Side-chain changes in a nanobody against DNA polymerase I

The target is DNA polymerase I from Eubacteriales, possibly a single domain of it: MKTLSIDIETYSDVPLQKTGVYRYVESPDFEILLFAYSVDNQPVQVIDLACGEQIPKEILLALEDECVIKWAFNATFERICLSRFLGYPTGEYLKPESWRCSMIWSATMGLPLSLEGVTNQKAL

The starting binder is a 113-residue nanobody: DVQLVESGGGLVQPGGSLRLSCAASESISGSRIIAWYRQGPGEQRELVAVIIYKGQAYYADSVKGRFTISRDNAKNMVYLLMSNLRPEDTAVYYCNRGEYSPWGQGTQVTVSS

Co-folded model of the target and the binder:
């Protein structure tokens, strides 16, 4: 495994746009609902955490592996959310050095699909 | 240079139990996800169990209900309690932080009558 692309769906009763991600994940009601991933650009797998499905063991290990490049639409958001999911104490997070923003990668691919393209198109 | 040292292996009868230990050096600060792997004779190394910082555990289907991974963060220790052992559990057991991290010597578990 060389790369891992990640996308998540979350819930919190704290408004992300007003408070930022650090306050958002500190809510007692914060949870990750869906975890979508692709290993080395293979087909996307979706894990429904809200329905009790589990992230595969190999994928959990990859989150901390410095040799695996993690791609996410907003890497800071996924990194901070996943740190809370893993149970890190407040103020401690997954190391940022192996995390990259996939928004540039999506723009490079040039695939503005109707439904799928809307979820992948964001301004920096 | 991070080191994880496995111990607690041995010879046990089928249906028996063993507790493996993984001692982490203090220099692995920041590594929060620890795994146990095993490699049987002539087999590829298999991921057996994973534990995250908050203590939630994840298992291979072959060991669910028989093996328990746990951690003591204050002691920088990870454990694998193996119960109801079978001959097919015979392997060298390794703890590691991921596939690309350096491997220790492992600890031999042999299940034989």
């Amino acid at each position: 495994m060389k790369t891992l692309s990640i996308d998540i769906e979350t819930y919190s009763d704290v408004p992300l746009q007003k408070t930022g991600v650090y306050r958002y994940v500190e809510s007692p009601d914060f949870e990750i609902l869906l975890f979508a991933y692709s290993v080395d650009n293979q087909p996307v797998q979706v894990i429904d955490l809200a329905c009790g499905e589990q992230i595969p063991k190999e994928i959990l290990l990859a989150l901390e592996d410095e040799c695996v490049i993690k791609w996410a639409f907003n890497a800071t958001f996924e990194r901070i959310c996943l740190s809370r999911f893993l149970g890190y104490p407040t103020g401690e997070y997954l190391k940022p050095e192996s995390w990259r923003c996939s928004m540039i990668w999506s723009a490079t691919m040039g695939l503005p699909l109707s439904l799928e393209g809307v979820t992948n198109q964001k301004a920096l | 240079d991070v080191q994880l040292v496995e111990s607690g292996g041995g010879l046990v009868q089928p249906g028996g139990s063993l507790r493996l230990s993984c001692a982490a050096s203090e220099s692995i600060s920041g590594s929060r996800i620890i795994a146990w792997y095993r490699q049987g004779p002539g087999e590829q190394r298999e991921l057996v169990a994973v534990i995250i910082y908050k203590g939630q555990a994840y298992y291979a289907d072959s060991v669910k209900g028989r093996f328990t991974i746990s951690r003591d963060n204050a002691k920088n220790m990870v454990y694998l309690l193996m119960s109801n052992l079978r001959p097919e559990d015979t392997a060298v057991y390794y703890c590691n932080r991921g596939e690309y991290s350096p491997w220790g010597q492992g600890t031999q578990v042999t299940v034989s009558s």

The target site has a hydrophobic center of helical Leu60, Leu61 and Leu86, bordered by Lys57, Glu64, Asp65 and a loop running from Gly87 through Glu92. Both chains are numbered sequentially, without an antibody numbering scheme. All structures and outcomes here are computed, not measured.

Each candidate is made from and compared with the template, the best design so far, which stays in place until a candidate beats it.

Q: Verdict on Tyr53→Trp/Tyr58→Leu/Gly98→Ser?

A: Predicted to be detrimental. In the template, Tyr53 lies against target Gly87, Tyr88 and Pro89, Tyr58 meets target Gln54 and Leu60, and Gly98 grazes target Leu61. The candidate cannot be placed reliably, and no single change can be blamed.

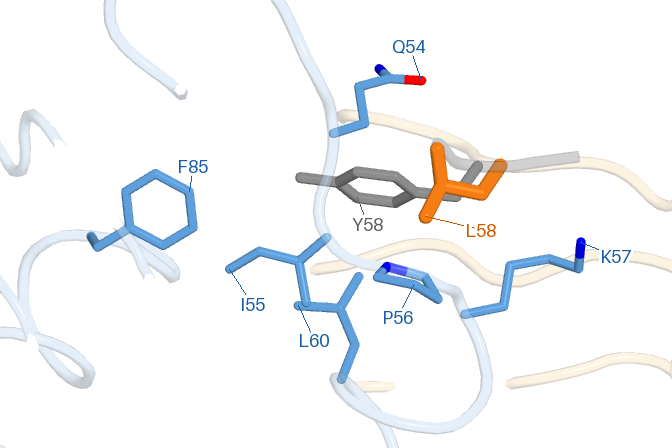
Tyr58→Leu near target Gln54, Lys57 and Leu60, with the old side chain gray, the new one orange and target residues blue. Only one of the repeated predictions is pictured each time, with dashes for its possible hydrogen bonds; the description keeps to bonds found in a majority of the models.

Q: Is Ile33→Lys/Ala57→Gly/Tyr59→Asp a help, a hindrance or neither?

A: A predicted hindrance. Binder Ile33 rests on target Leu61, Glu64 and Leu86, while the other two positions are peripheral. A charge among leucines may be costly, but the candidate's placement is uncertain and the changes are not separated.

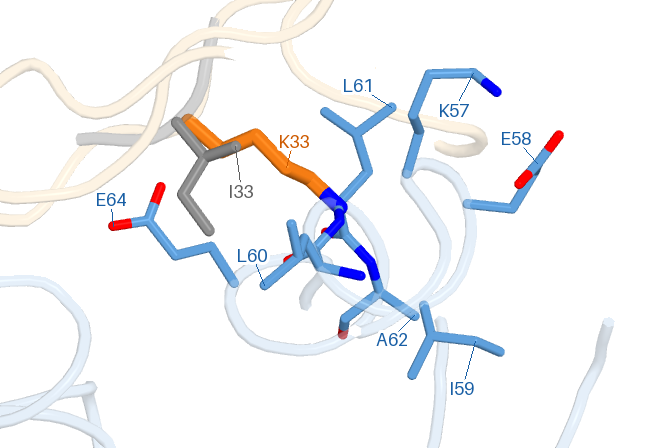
Ile33→Lys, overlaid on the earlier pose, near target Leu60, Leu61 and Glu64.

Q: How should Arg32→Ile rank against the template?

A: Below it, as modelled. Binder Arg32 touches target Glu64 and Tyr88 and forms a salt bridge with Glu92. No dependable pose emerges for isoleucine, whose lack of a charge for that bridge is a plausible cause.

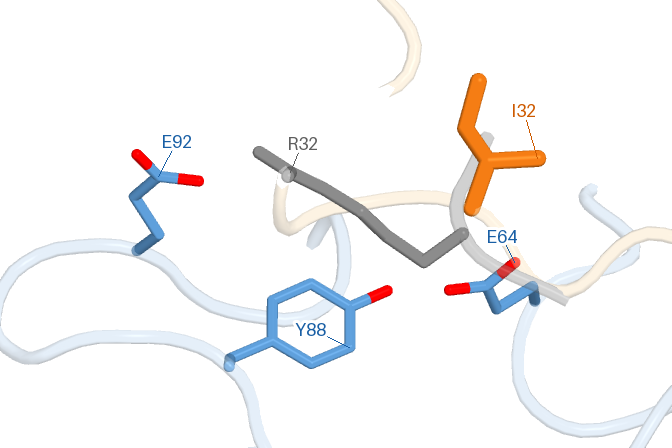
Arg32→Ile beside target Glu64, Tyr88 and Glu92.

Q: Verdict on Ile33→Leu/Tyr53→Ile/Arg97→Met?

A: Computed to be detrimental. Binder Ile33 and Tyr53 cover the target's leucines and adjoining loop, whereas Arg97 only brushes target Leu61. Reshaping them may spoil the fit, though without a trustworthy pose the cause stays open.

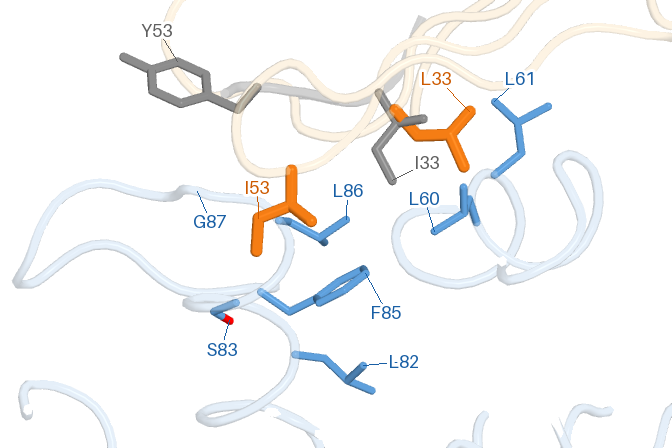
Ile33→Leu/Tyr53→Ile, overlaid on the earlier pose, near target Leu61, Leu86 and Gly87.

Q: Does Tyr100→Asn help binding, hinder it or do neither?

A: It is predicted to help greatly, and this candidate becomes the template. In CDR3, Tyr100 touches target Cys67 and hydrogen-bonds to the backbone of target Met1. Asparagine keeps the Cys67 contact and trades that bond for one to target Asp65, against which it also packs. A short amide seems well suited to this acidic edge.

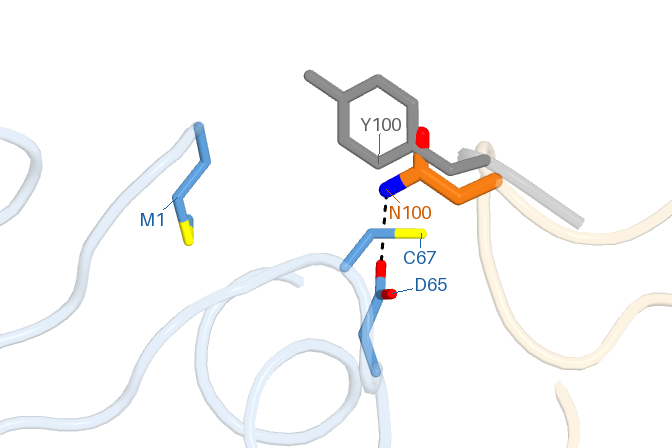
Tyr100→Asn with target Met1, Asp65 and Cys67.

Q: Where does Asn100→Ser rank against the template?

A: Below it in predicted binding. Serine still hydrogen-bonds to target Asp65 and touches Cys67, but no longer packs against Asp65. This suggests that the fuller fit of asparagine matters alongside the bond.

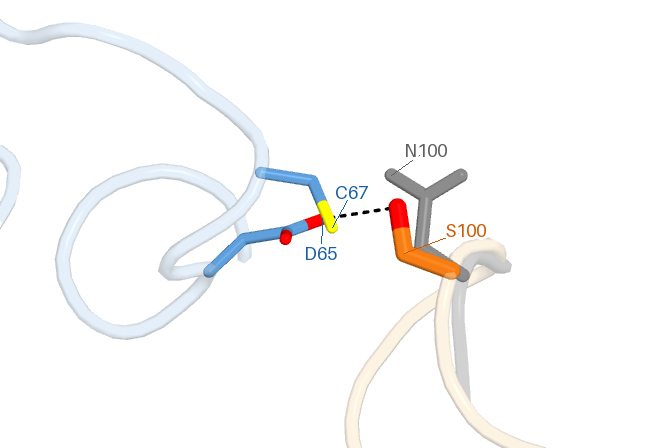
Asn100→Ser with target Asp65 and Cys67.

Q: Verdict on Asn100→Leu?

A: Strongly detrimental, by prediction, with no reliable placement. Leucine is close to asparagine in size but its side chain cannot hydrogen-bond to target Asp65, so polarity probably matters here.

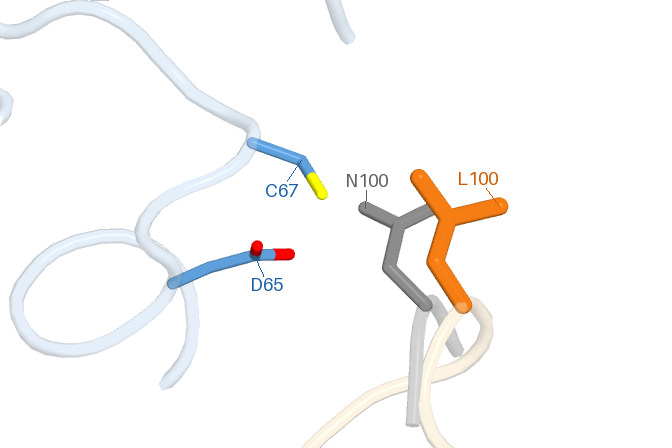
Asn100→Leu, overlaid on the earlier pose, beside target Asp65 and Cys67.

Q: Is Arg32→Gln/Tyr53→Asp/Tyr58→Pro a help, a hindrance or neither?

A: A large predicted hindrance. Gln32 loses the bridge to target Glu92, Asp53 only skims target Leu86 and Gly87, and Pro58 keeps target Lys57 and Leu60 but not Gln54. Binder Lys54 also loses its bonds to the backbone of target Phe85 and Leu86. New contacts from binder Gln56 to target Gln54 and Ile55 apparently cannot offset these combined losses.

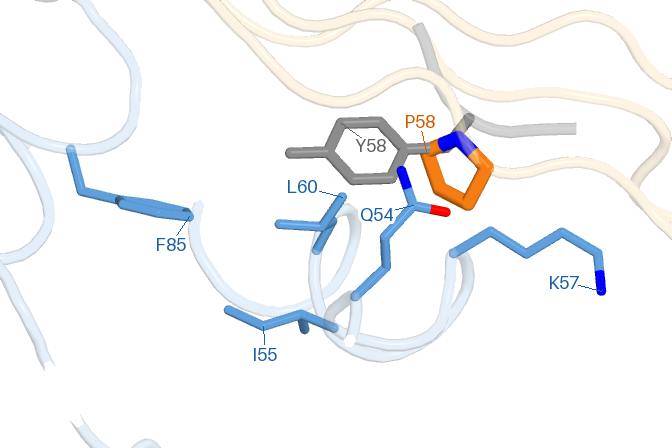
Tyr58→Pro near target Gln54, Lys57 and Leu60.

Q: How should Val50→Glu/Tyr53→Leu/Asn100→His rank against the template?

A: Far below it, as computed. Binder Val50 sits on target Lys57 and Leu61, where glutamate might bury a charge. However, the residues facing target Pro89 and Asp65 change too, and the pose is unresolved, so the loss cannot be apportioned.

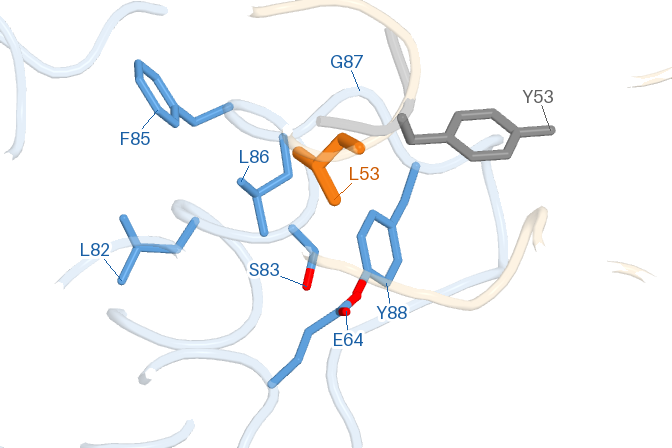
Tyr53→Leu, overlaid on the earlier pose, near target Leu86, Gly87 and Tyr88.

Q: Verdict on Tyr53→Asn?

A: Predicted to be strongly detrimental. Asparagine gains a hydrogen bond to the backbone of target Gly87 but gives up the ring's contact with Pro89. Binder Ser31 takes over target Tyr88 from Arg32, which loses its salt bridge and lies near the like charge of target Lys95. The ring may therefore help position neighboring CDR1.

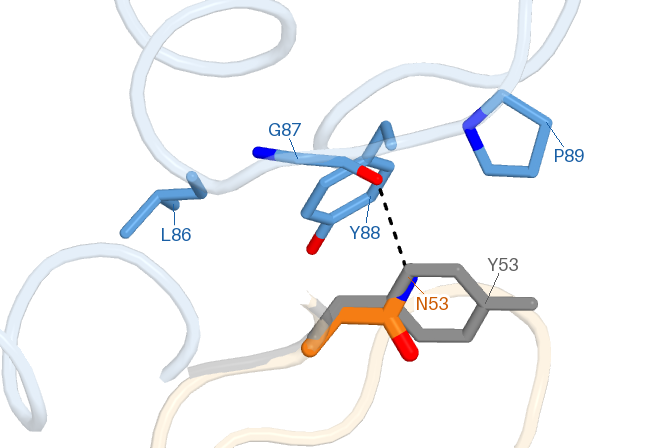
Tyr53→Asn beside target Gly87, Tyr88 and Pro89.

Q: Does Ile33→Leu alone help, hinder or do neither?

A: It is expected to hinder binding severely. Ile33 nestles against target Leu61 and Leu86 while its backbone bonds to Glu64. With leucine, the nanobody is modelled in a different pose, with this residue on target Asp7, Ile8, Glu9 and Leu34. The original fit may depend on branching at the beta carbon, which leucine lacks.

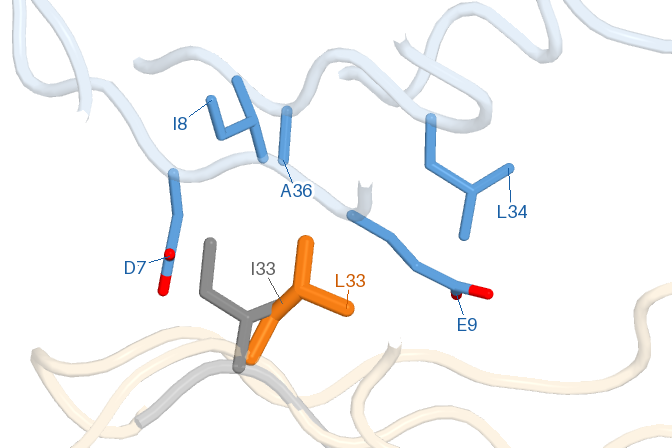
Ile33→Leu, with the old binder overlaid on the new pose, near target Asp7, Ile8, Glu9 and Leu34.

Q: Where does Arg32→Lys rank against the template?

A: Above it in predicted binding, so Lys32 is carried forward. Like arginine, it bonds through its backbone to target Glu64, leans on Tyr88 and bridges to Glu92. These unchanged contacts do not explain the gain.

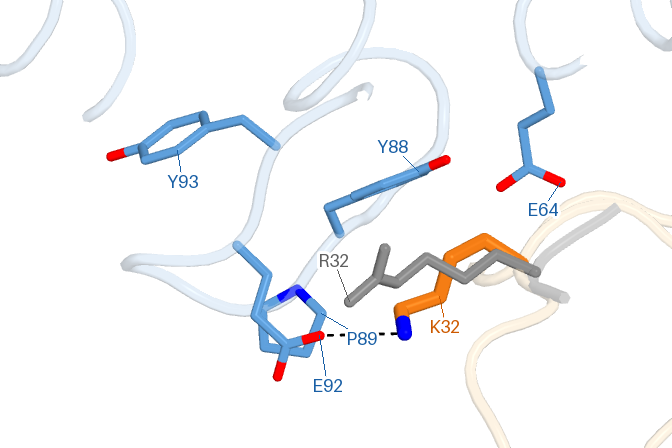
Arg32→Lys with target Glu64, Tyr88 and Glu92.

Q: Verdict on Tyr53→Phe?

A: Strongly detrimental, as modelled. Both residues cover target Gly87 and Pro89 and make a backbone-to-backbone bond with Leu86. The hydroxyl appears to matter, but the contacts do not show why.

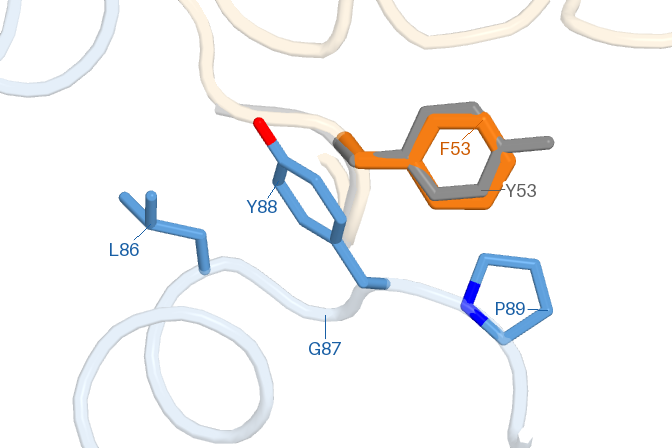
Tyr53→Phe beside target Leu86, Gly87 and Pro89.

Q: Is Ile33→Val/Ile52→Leu/Gly98→Asn a help, a hindrance or neither?

A: A predicted help, and all three changes enter the template. Val33, still beta-branched, keeps target Glu64 and Leu86 but releases Leu61. Leu52 keeps target Leu86 but releases Leu60. Asn98 packs against target Asp65, whereas glycine merely grazes Leu61. Meanwhile, binder Lys54 loses its bonds to target Phe85 and Leu86 and approaches positively charged Arg84. The added Asp65 contact might outweigh these losses, but no change is tested alone.

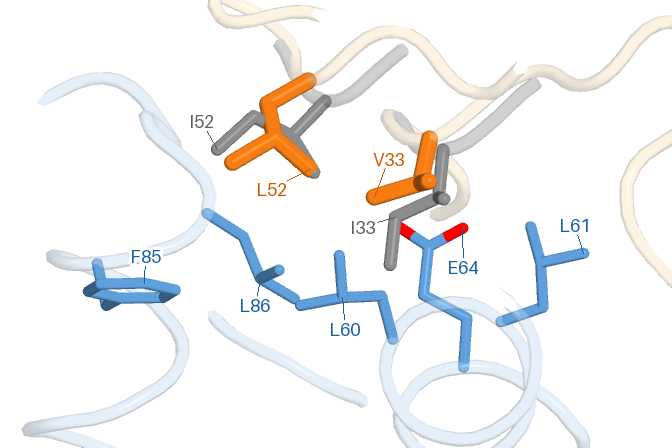
Ile33→Val/Ile52→Leu near target Leu60, Leu61, Glu64 and Leu86.

Q: How should Val50→Thr rank against the template?

A: Far below it, by prediction. Threonine still meets target Leu61, but both it and binder Tyr58 lose contact with target Lys57. Since valine and threonine are similar in shape, a hydroxyl is probably unwelcome in this nonpolar spot.

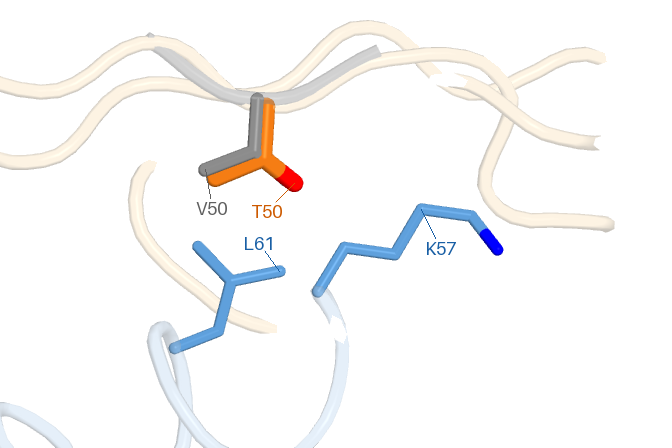
Val50→Thr with target Lys57 and Leu61.

Q: Verdict on Ala35→Leu?

A: Computed to be strongly detrimental. The small binder Ala35 already reaches target Leu61, so leucine probably crowds it, although there is no convincing pose to confirm a clash.

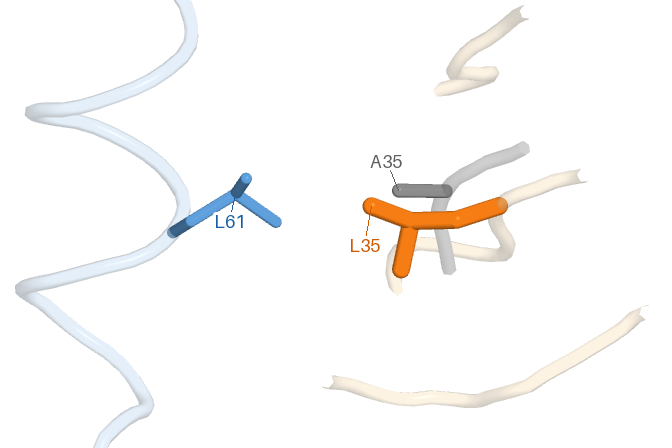
Ala35→Leu beside target Leu61.

Q: Does Tyr58→Arg help, hinder or do neither?

A: It is predicted to hinder greatly. Both side chains touch target Gln54, Lys57 and Leu60, so the contacts alone give no explanation. Replacing an aromatic ring with a positive charge beside that lysine may be the cost.

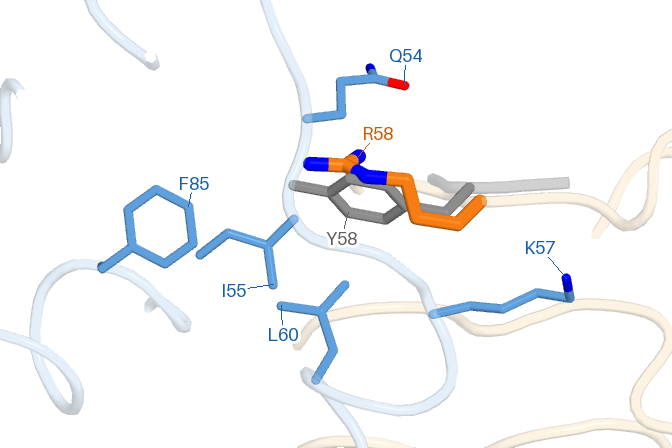
Tyr58→Arg near target Gln54, Lys57 and Leu60.

The best design carries Arg32→Lys/Ile33→Val/Ile52→Leu/Gly98→Asn/Tyr100→Asn. Its interface is modelled with confidence, and it ranks far above the start in predicted binding.

Its sequence is: DVQLVESGGGLVQPGGSLRLSCAASESISGSKVIAWYRQGPGEQRELVAVILYKGQAYYADSVKGRFTISRDNAKNMVYLLMSNLRPEDTAVYYCNRNENSPWGQGTQVTVSS

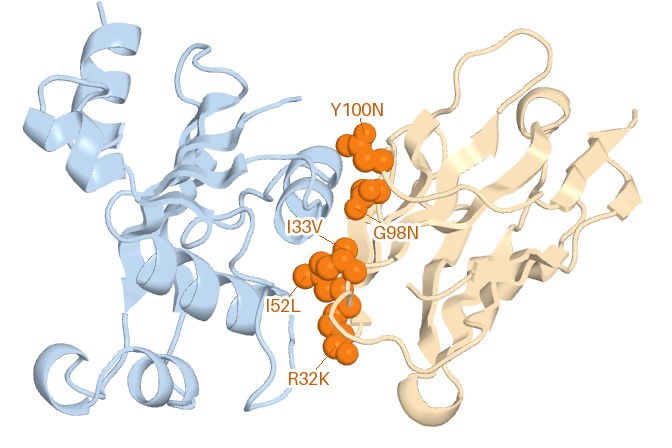
The final complex, with the target pale blue, the binder pale orange and side chains that differ from the start as orange spheres.

Over the target's leucines, the predictions favor closely fitted nonpolar binder residues: small Ala35, Val50 and a beta-branched residue at 33, accompanied by Leu52 and the untested framework Leu47. Around that center, they favor tyrosine at 53 for target Gly87 and Pro89, and at 58 for target Gln54, Lys57 and Leu60. At the acidic edges, they favor a positive charge at 32, preferably lysine, facing target Glu92, and asparagine at 100 facing target Asp65. Binder Val33, Leu52 and Asn98 are supported only as a group.

The same predictions argue against bulk at binder position 35, polarity at 50, leucine at 33 or 100, arginine at 58, removing the charge at 32, and replacing Tyr53 even with phenylalanine.